User: The target is the DUF6792 domain-containing protein from Priestia: MQNKSLLSDSLRNKLTQLEYKGLKGKEAKITKLFKEEMGEKPPKFEIYTSEEIGVGQASGFDGAAIHFYDKERKINQVYYIFRGTEPKKDFGDVVYDALGIGVGKQNTQIDDAQEMYDVVETNINRQVKGSSLKVERYGDGHSLGGNLISTLALLKKILLT

The starting minibinder is: MKKLKEAKKEAKKFFNQVKEISSSLPGVIKEVSLEKLEDGNYFVRVRFSDDDDEITFFFDSNQ

Computed backbone of the complex, before any changes:
Amino acid sequence: MQNKSLLSDSLRNKLTQLEYKGLKGKEAKITKLFKEEMGEKPPKFEIYTSEEIGVGQASGFDGAAIHFYDKERKINQVYYIFRGTEPKKDFGDVVYDALGIGVGKQNTQIDDAQEMYDVVETNINRQVKGSSLKVERYGDGHSLGGNLISTLALLKKILLT
Amino acid sequence: MKKLKEAKKEAKKFFNQVKEISSSLPGVIKEVSLEKLEDGNYFVRVRFSDDDDEITFFFDSNQ
């Protein structure tokens, strides 16, 4: 059984790196990267950013989601790409806290990632209302720049649904 | 390279941590794998049982 991601692993990695600079207004750059990596034009897509949603300003959480939706090509995939600003945290502690195994410390970046996920999912559901295509969900994080803490929070959120 | 070597070590550590946690979540996580991009950088892939939803964690250095 193959529900295969539209984006290659290499392209997913490059988009996490691009998100480090913010994805707001980057449709042309994403299109270019997609063409370079995949050899074809991307399907139609929408970009959601934490900046535009108003999430993460106080916590240092920053994130984006790219929703590829094209009924003709039978594509309905969302890629969550989350970033944080905690470069000095022990990586092991970050994993432990994000997965809920830690000593119960509250982490505001994790809370913001969950809020962004809920907002994006609500918007996607409105956009695809009446479609028979299931939404396929991908999350991508990068070890530097704190993307891992927010992406681990997404993992926790998906696990609870 | 020193940064790549450190990123590989972090990827393996993260993989083992997630794998241990995965064993306590029966029926939820289908797969946890340590994989390599063509450029030699590692990533950890986590797939879920129900919908094949997937999360990746990339371990390469931003220069």
């Amino acid at each position: 059984m193959q529900n295969k991601s539209l984006l290659s692993d290499s392209l997913r990695n490059k988009l996490t790196q691009l998100e480090y600079k913010g994805l707001k207004g980057k449709e042309a750059k994403i299109t270019k990267l997609f063409k370079e990596e995949m050899g074809e034009k991307p399907p139609k897509f929408e970009i959601y950013t934490s900046e535009e949603i108003g999430v993460g300003q106080a916590s240092g959480f920053d994130g984006a989601a790219i929703h590829f939706y094209d009924k003709e090509r039978k594509i309905n995939q969302v890629y969550y790409i989350f970033r944080g600003t905690e470069p000095k945290k022990d990586f092991g502690d970050v994993v432990y806290d994000a997965l809920g195994i830690g000593v119960g410390k509250q982490n505001t970046q994790i809370d913001d990632a969950q809020e962004m996920y809920d907002v994006v999912e609500t918007n996607i559901n409105r956009q695809v209302k009446g479609s028979s295509l299931k939404v396929e969900r991908y999350g991508d994080g990068h070890s530097l720049g704190g993307n891992l803490i927010s992406t681990l929070a997404l993992l926790k959120k998906i696990l609870l649904t | 390279m020193k940064k790549l070597k450190e990123a590989k070590k972090e990827a393996k550590k993260f993989f083992n941590q997630v794998k241990e946690i995965s064993s306590s979540l029966p029926g939820v996580i289908k797969e946890v794998s340590l994989e390599k991009l063509e450029d030699g950088n590692y990533f950890v892939r986590v797939r879920f049982s129900d919908d094949d939803d997937e999360i990746t964690f990339f371990f390469d250095s931003n220069q």

Advisor: All structures and binding effects here are computational predictions, not experimental measurements.

User: Does F14N/F57I/F58V weaken or strengthen binding?

Advisor: It is predicted to weaken it greatly. Binder strand residue F58 lies against target R12, N13, T16 and D140; the smaller valine keeps the backbone hydrogen bonds but gives up that surface. Helix residue 14 trades packing on target F91 for a hydrogen bond to N147, and I57 moves toward target S143 and G146 as the binder shifts. Lost aromatic packing may be the cost.

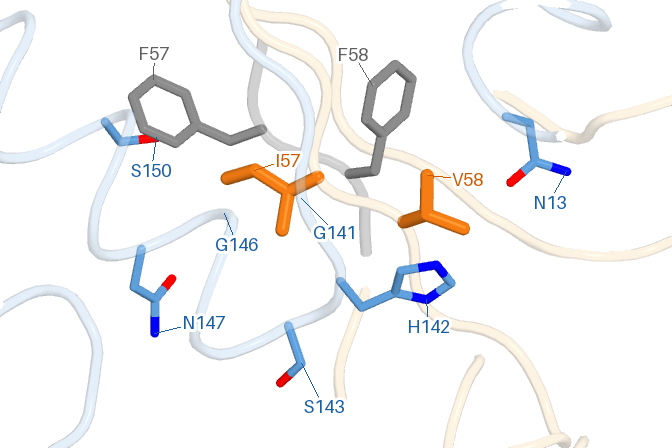
F58V and F57I near target N13, H142, S143 and G146, with old side chains gray, new ones orange and target residues blue. Only one of the repeated predictions is pictured each time, with dashes for its possible hydrogen bonds; only those that persist from model to model count as bonds in the text.

User: How would you describe the impact of Q17F/E54D/F58Y?

Advisor: Strongly negative, most likely. Binder helix residue F17 reaches target V95, but the pose moves. On the binder's strand, the shorter D54 loses the salt bridge to target R12 and backbone bonds to R137 and G139, while Y58 loses its backbone bond to S143. This suggests frayed pairing with the target's strand.

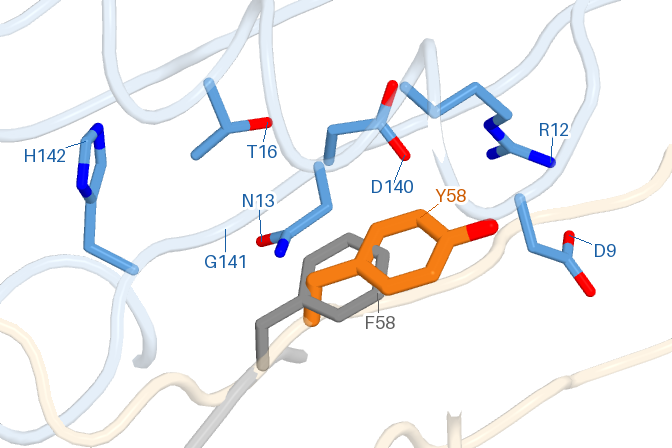
F58Y beside target R12, N13 and D140.

User: Judge F43Q/F48L/F57Y: does binding drop?

Advisor: Yes, in the prediction it drops. Binder Q43 hydrogen-bonds to target D9 in place of packing on it, L48 loses hold of target L155, I158 and L159, and Y57 only grazes the surface where F57 met L148, T151 and L152. Reduced hydrophobic contact in a shifted pose is a plausible cause.

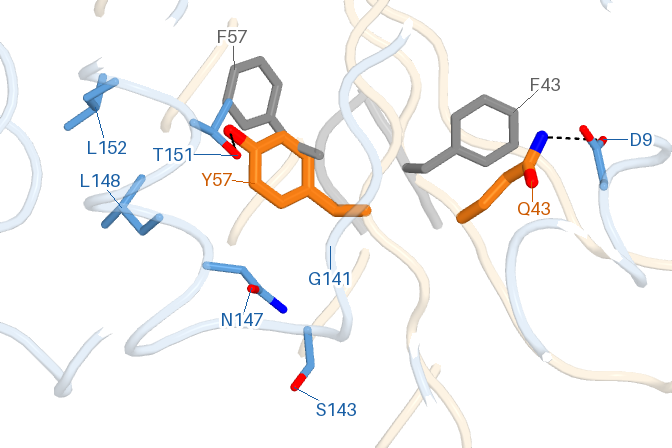
F57Y and F43Q with target D9, L148, T151 and L152.

User: How does binding shift, if at all, with S24T/L25F/D53F?

Advisor: Predicted binding shifts upward, and this becomes the parent. Binder positions 24 and 25, where the helix ends, had no stable contacts; now T24 hydrogen-bonds to target Y96, and F25 rests on Y96, L99 and I158. Loop residue D53 touched only target R137, whereas F53 nestles among Y80, Y117, R137, Y138, A153 and K157. The binder resettles, and burying these largely nonpolar patches probably helps, though no single substitution can be credited.

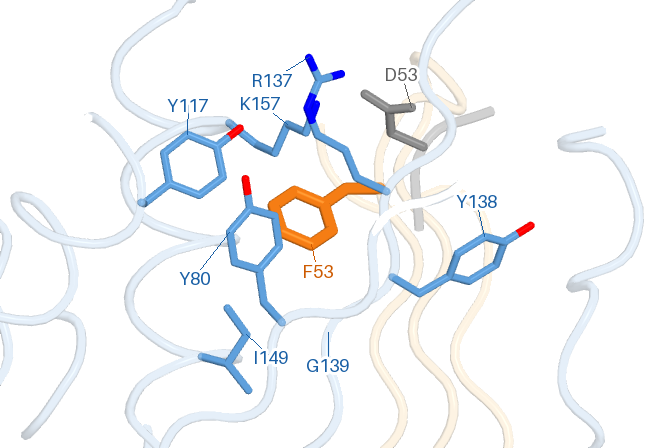
D53F among target Y80, Y117, R137 and Y138.

User: Rank I29L/F53I/F59L against the parent: which binds more strongly?

Advisor: The parent, by prediction. Binder I53 keeps only target R137 and Y138, apparently too small to fill the site. In other binder loops, L29 lets go of target L154 and L59 of S143.

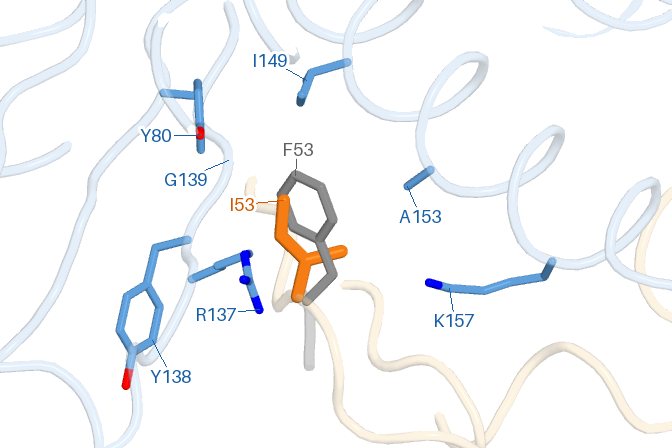
F53I near target Y80, R137 and Y138.

User: Should F25Y/F53N/E54Q be considered a downgrade?

Advisor: Yes, a large predicted downgrade. Small, polar N53 leaves the target's tyrosine cluster, and Y25 retains only target L99. Neutral Q54 reduces the salt bridge with target R12 to a hydrogen bond. Both nonpolar burial and charge pairing seem to suffer.

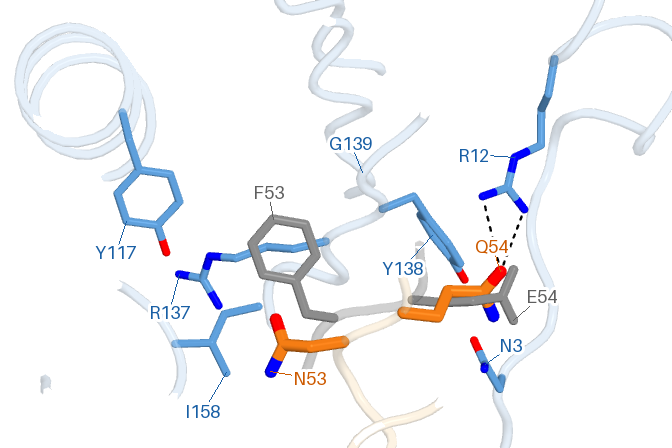
F53N and E54Q near target R12, Y117, R137 and Y138.

User: Does V46I/D51G weaken or strengthen binding?

Advisor: It strengthens modelled binding and is carried forward. Binder strand position 46 has no lasting target contact before or after, and G51 gives up the aspartate's contacts with target M1, so direct contacts don't explain the gain. Glycine may let the loop relax, since binder D52 and F53 now hydrogen-bond to the backbone of target R137.

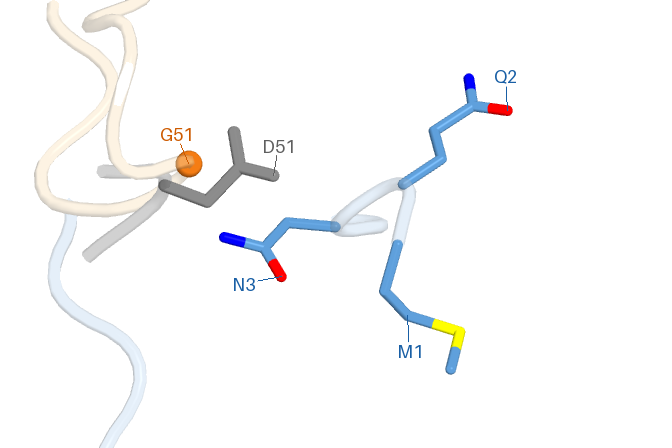
D51G near target M1, Q2 and N3.

User: What is the impact of I55V/F58W?

Advisor: Negative, most likely. Binder V55 trades target A153 for I149. W58 adds contacts with target D9 and D140 but loses the backbone bond to S143, so the larger ring may disturb strand pairing.

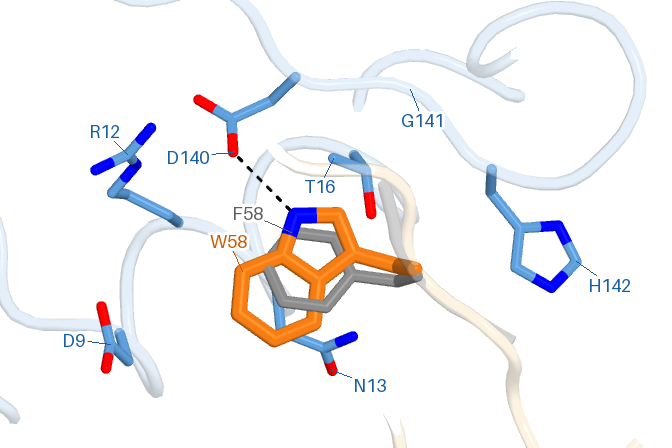
F58W beside target D9, R12, N13 and D140.

User: Judge E10K/L37F/F53Y: does binding drop?

Advisor: Yes, the prediction drops sharply. Binder helix residue K10 gains a salt bridge to target E86, and strand residue F37 adds contact with S10. Y53, however, hydrogen-bonds to target Y117 and stops packing on Y80, Y138, I149 and A153. Its hydroxyl may keep the ring from seating.

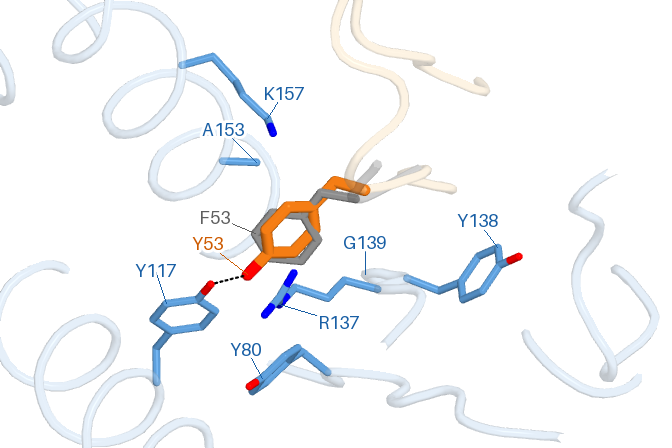
F53Y with target Y80, Y117, R137 and K157.

User: Can you tell me how binding shifts with F48L/F53M/E54V?

Advisor: It is expected to shift downward. Binder L48 keeps target A153 but loses L154 and K157, while flexible M53 misses Y117, A153 and K157. V54 preserves strand pairing but cannot form a salt bridge with target R12. Any of these losses could contribute.

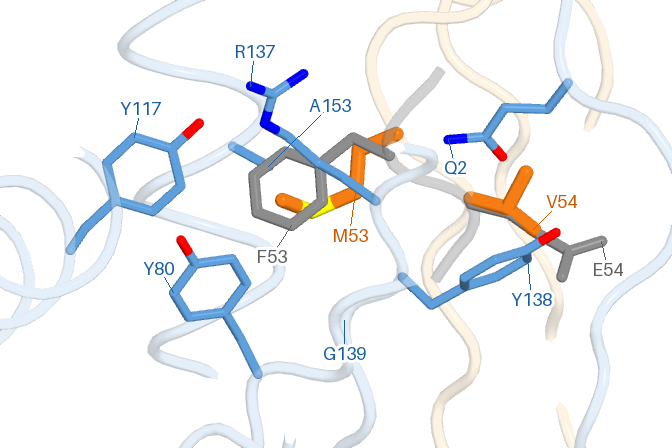
F53M and E54V near target Y80, Y117, R137 and Y138.

User: Which binds more strongly, F48L/G51S/E54Q or the parent?

Advisor: The parent is predicted to be far stronger. Binder L48 again reaches only target A153, and Q54 lacks the charge to pair with R12. S51, like the glycine, stays clear of the target, but binder D52 and F53 lose their bonds to the backbone of target R137, consistent with glycine shaping this loop.

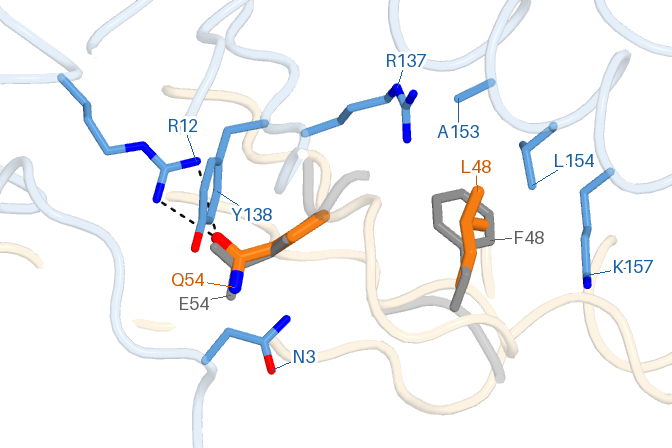
E54Q and F48L with target R12, A153, L154 and K157.

User: Is F48W/F53W a downgrade?

Advisor: Yes, a computed downgrade. Binder W48 keeps its packing and adds a hydrogen bond to the backbone of target A153, but W53 loses K157 and the backbone bond to R137. Binder T24 also loses its bond to target Y96, so the extra bulk may nudge the interface out of place.

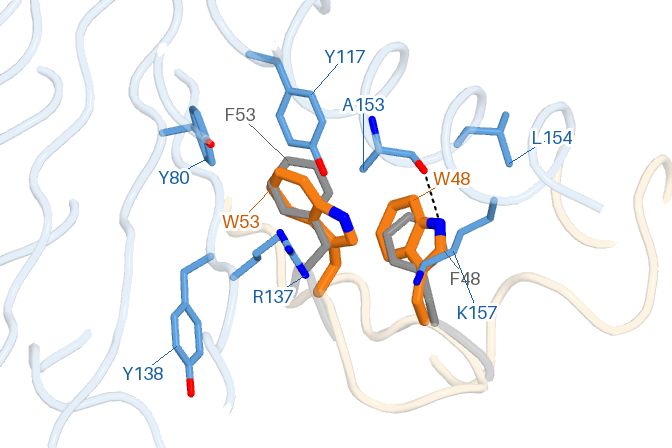
F53W and F48W among target Y80, Y117, A153 and K157.

User: Does V18G/F59W weaken or strengthen binding?

Advisor: It weakens predicted binding. Binder V18 leans on target F91; glycine nearly removes that contact and tends to destabilize helices. W59 meets only target S143, as F59 did, and so seems to offer no compensation.

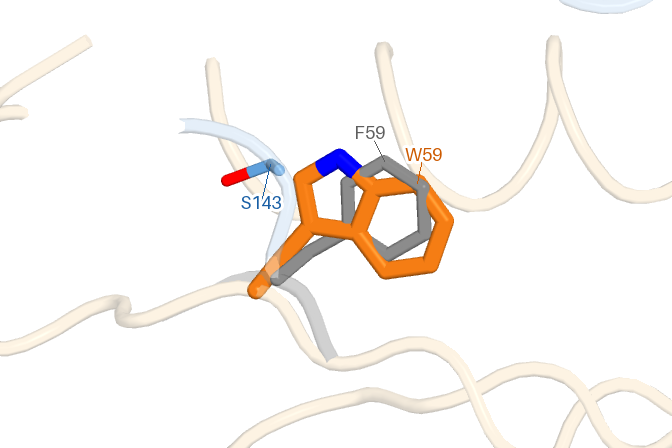
F59W beside target S143.

User: How would you describe the impact of T56V/F57I/D60N?

Advisor: Positive, most likely, making this the new parent. Binder V56 loses a hydrogen bond to target D140 but keeps its backbone pairing, and I57 covers the same stretch from target G141 to G146, losing N147. N60 hydrogen-bonds to target N13 in place of Q17 and stays on H142. Valine and isoleucine favor strands, and N60 removes a negative charge facing a surface that includes target D140, but the contacts alone don't settle the cause.

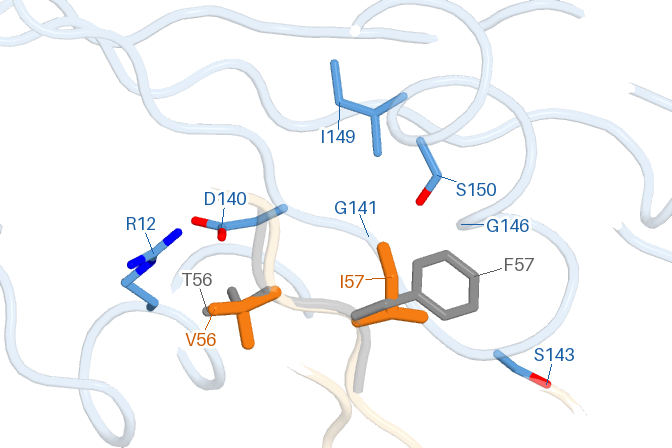
F57I and T56V along target R12, D140, G141, S143 and G146.

User: Judge I57V/F58L: does binding drop?

Advisor: Yes, modelled binding drops steeply. Binder V57 packs only on target G146, losing G141, H142 and S143. L58 keeps its backbone bonds and picks up target H142 but leaves D9 and R12. The smaller side chains probably leave the paired strand poorly packed.

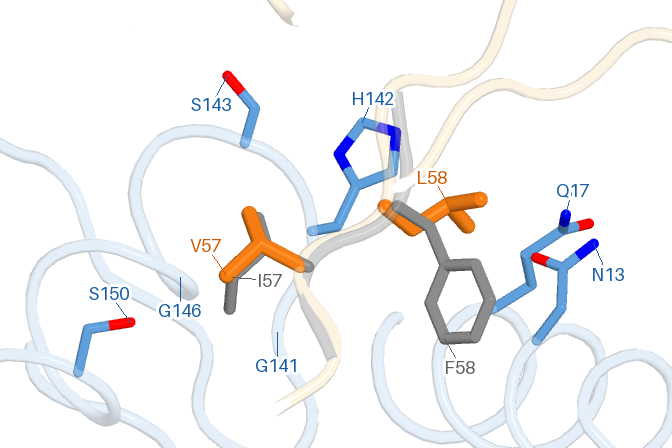
F58L and I57V near target N13, H142, S143 and G146.

User: How does binding shift with Q17N/I55F?

Advisor: Downward, in the prediction. The shorter binder N17 loses hydrogen bonds to target D90 and the F91 backbone. F55 adds target I149 to the isoleucine's contacts, but binder F53 loses it, suggesting that the rings compete for space.

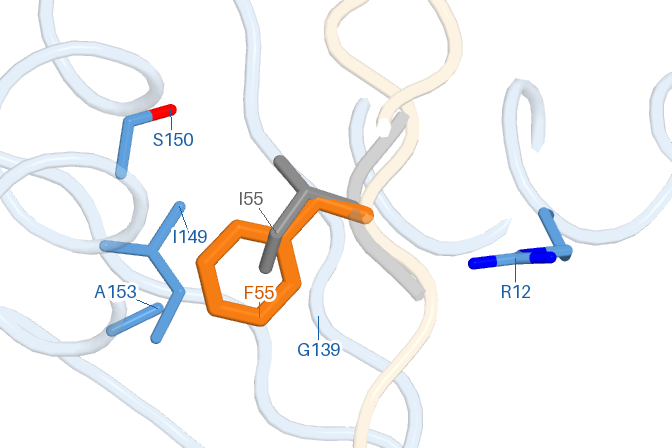
I55F against target G139, I149, S150 and A153.

User: Which design is best overall?

Advisor: The one combining S24T/L25F, V46I/D51G, D53F and T56V/F57I/D60N. It has a confidently modelled interface and is predicted to bind far better than the start: MKKLKEAKKEAKKFFNQVKEISSTFPGVIKEVSLEKLEDGNYFVRIRFSDGDFEIVIFFNSNQ

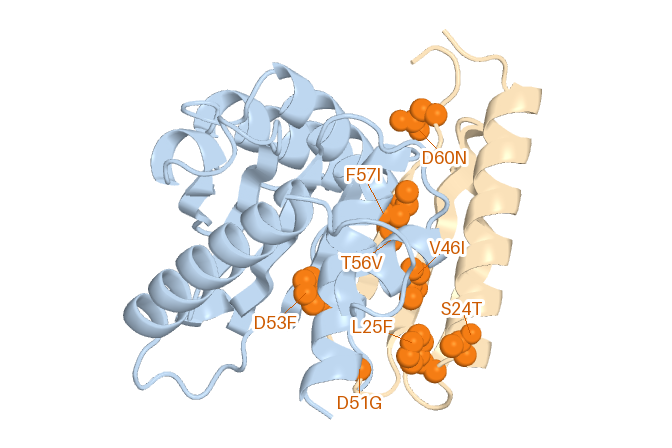
The final complex, with the target pale blue, the binder pale orange and side chains that differ from the start as orange spheres.

User: What does this target want from a binder?

Advisor: The predictions favor a strand, binder residues 53 to 58, whose backbone pairs with target R137, G139, G141 and S143. Along it they favor phenylalanine at 53 in the tyrosine cluster, glutamate at 54 opposite target R12, branched nonpolar residues at 55 to 57, and phenylalanine at 58 against target D9, R12 and N13. Glycine at 51 and asparagine at 60 flank it.

Elsewhere, they favor binder Q17 and V18 at target D90 and F91, T24 and F25 at Y96, and F48 against A153, L154 and K157.

They disfavor shrinking, enlarging or hydroxylating binder F53 or F58, shortening or neutralizing E54, and replacing F48. Since every variant carries several substitutions, these preferences are inferences, best supported where different replacements repeatedly fare poorly.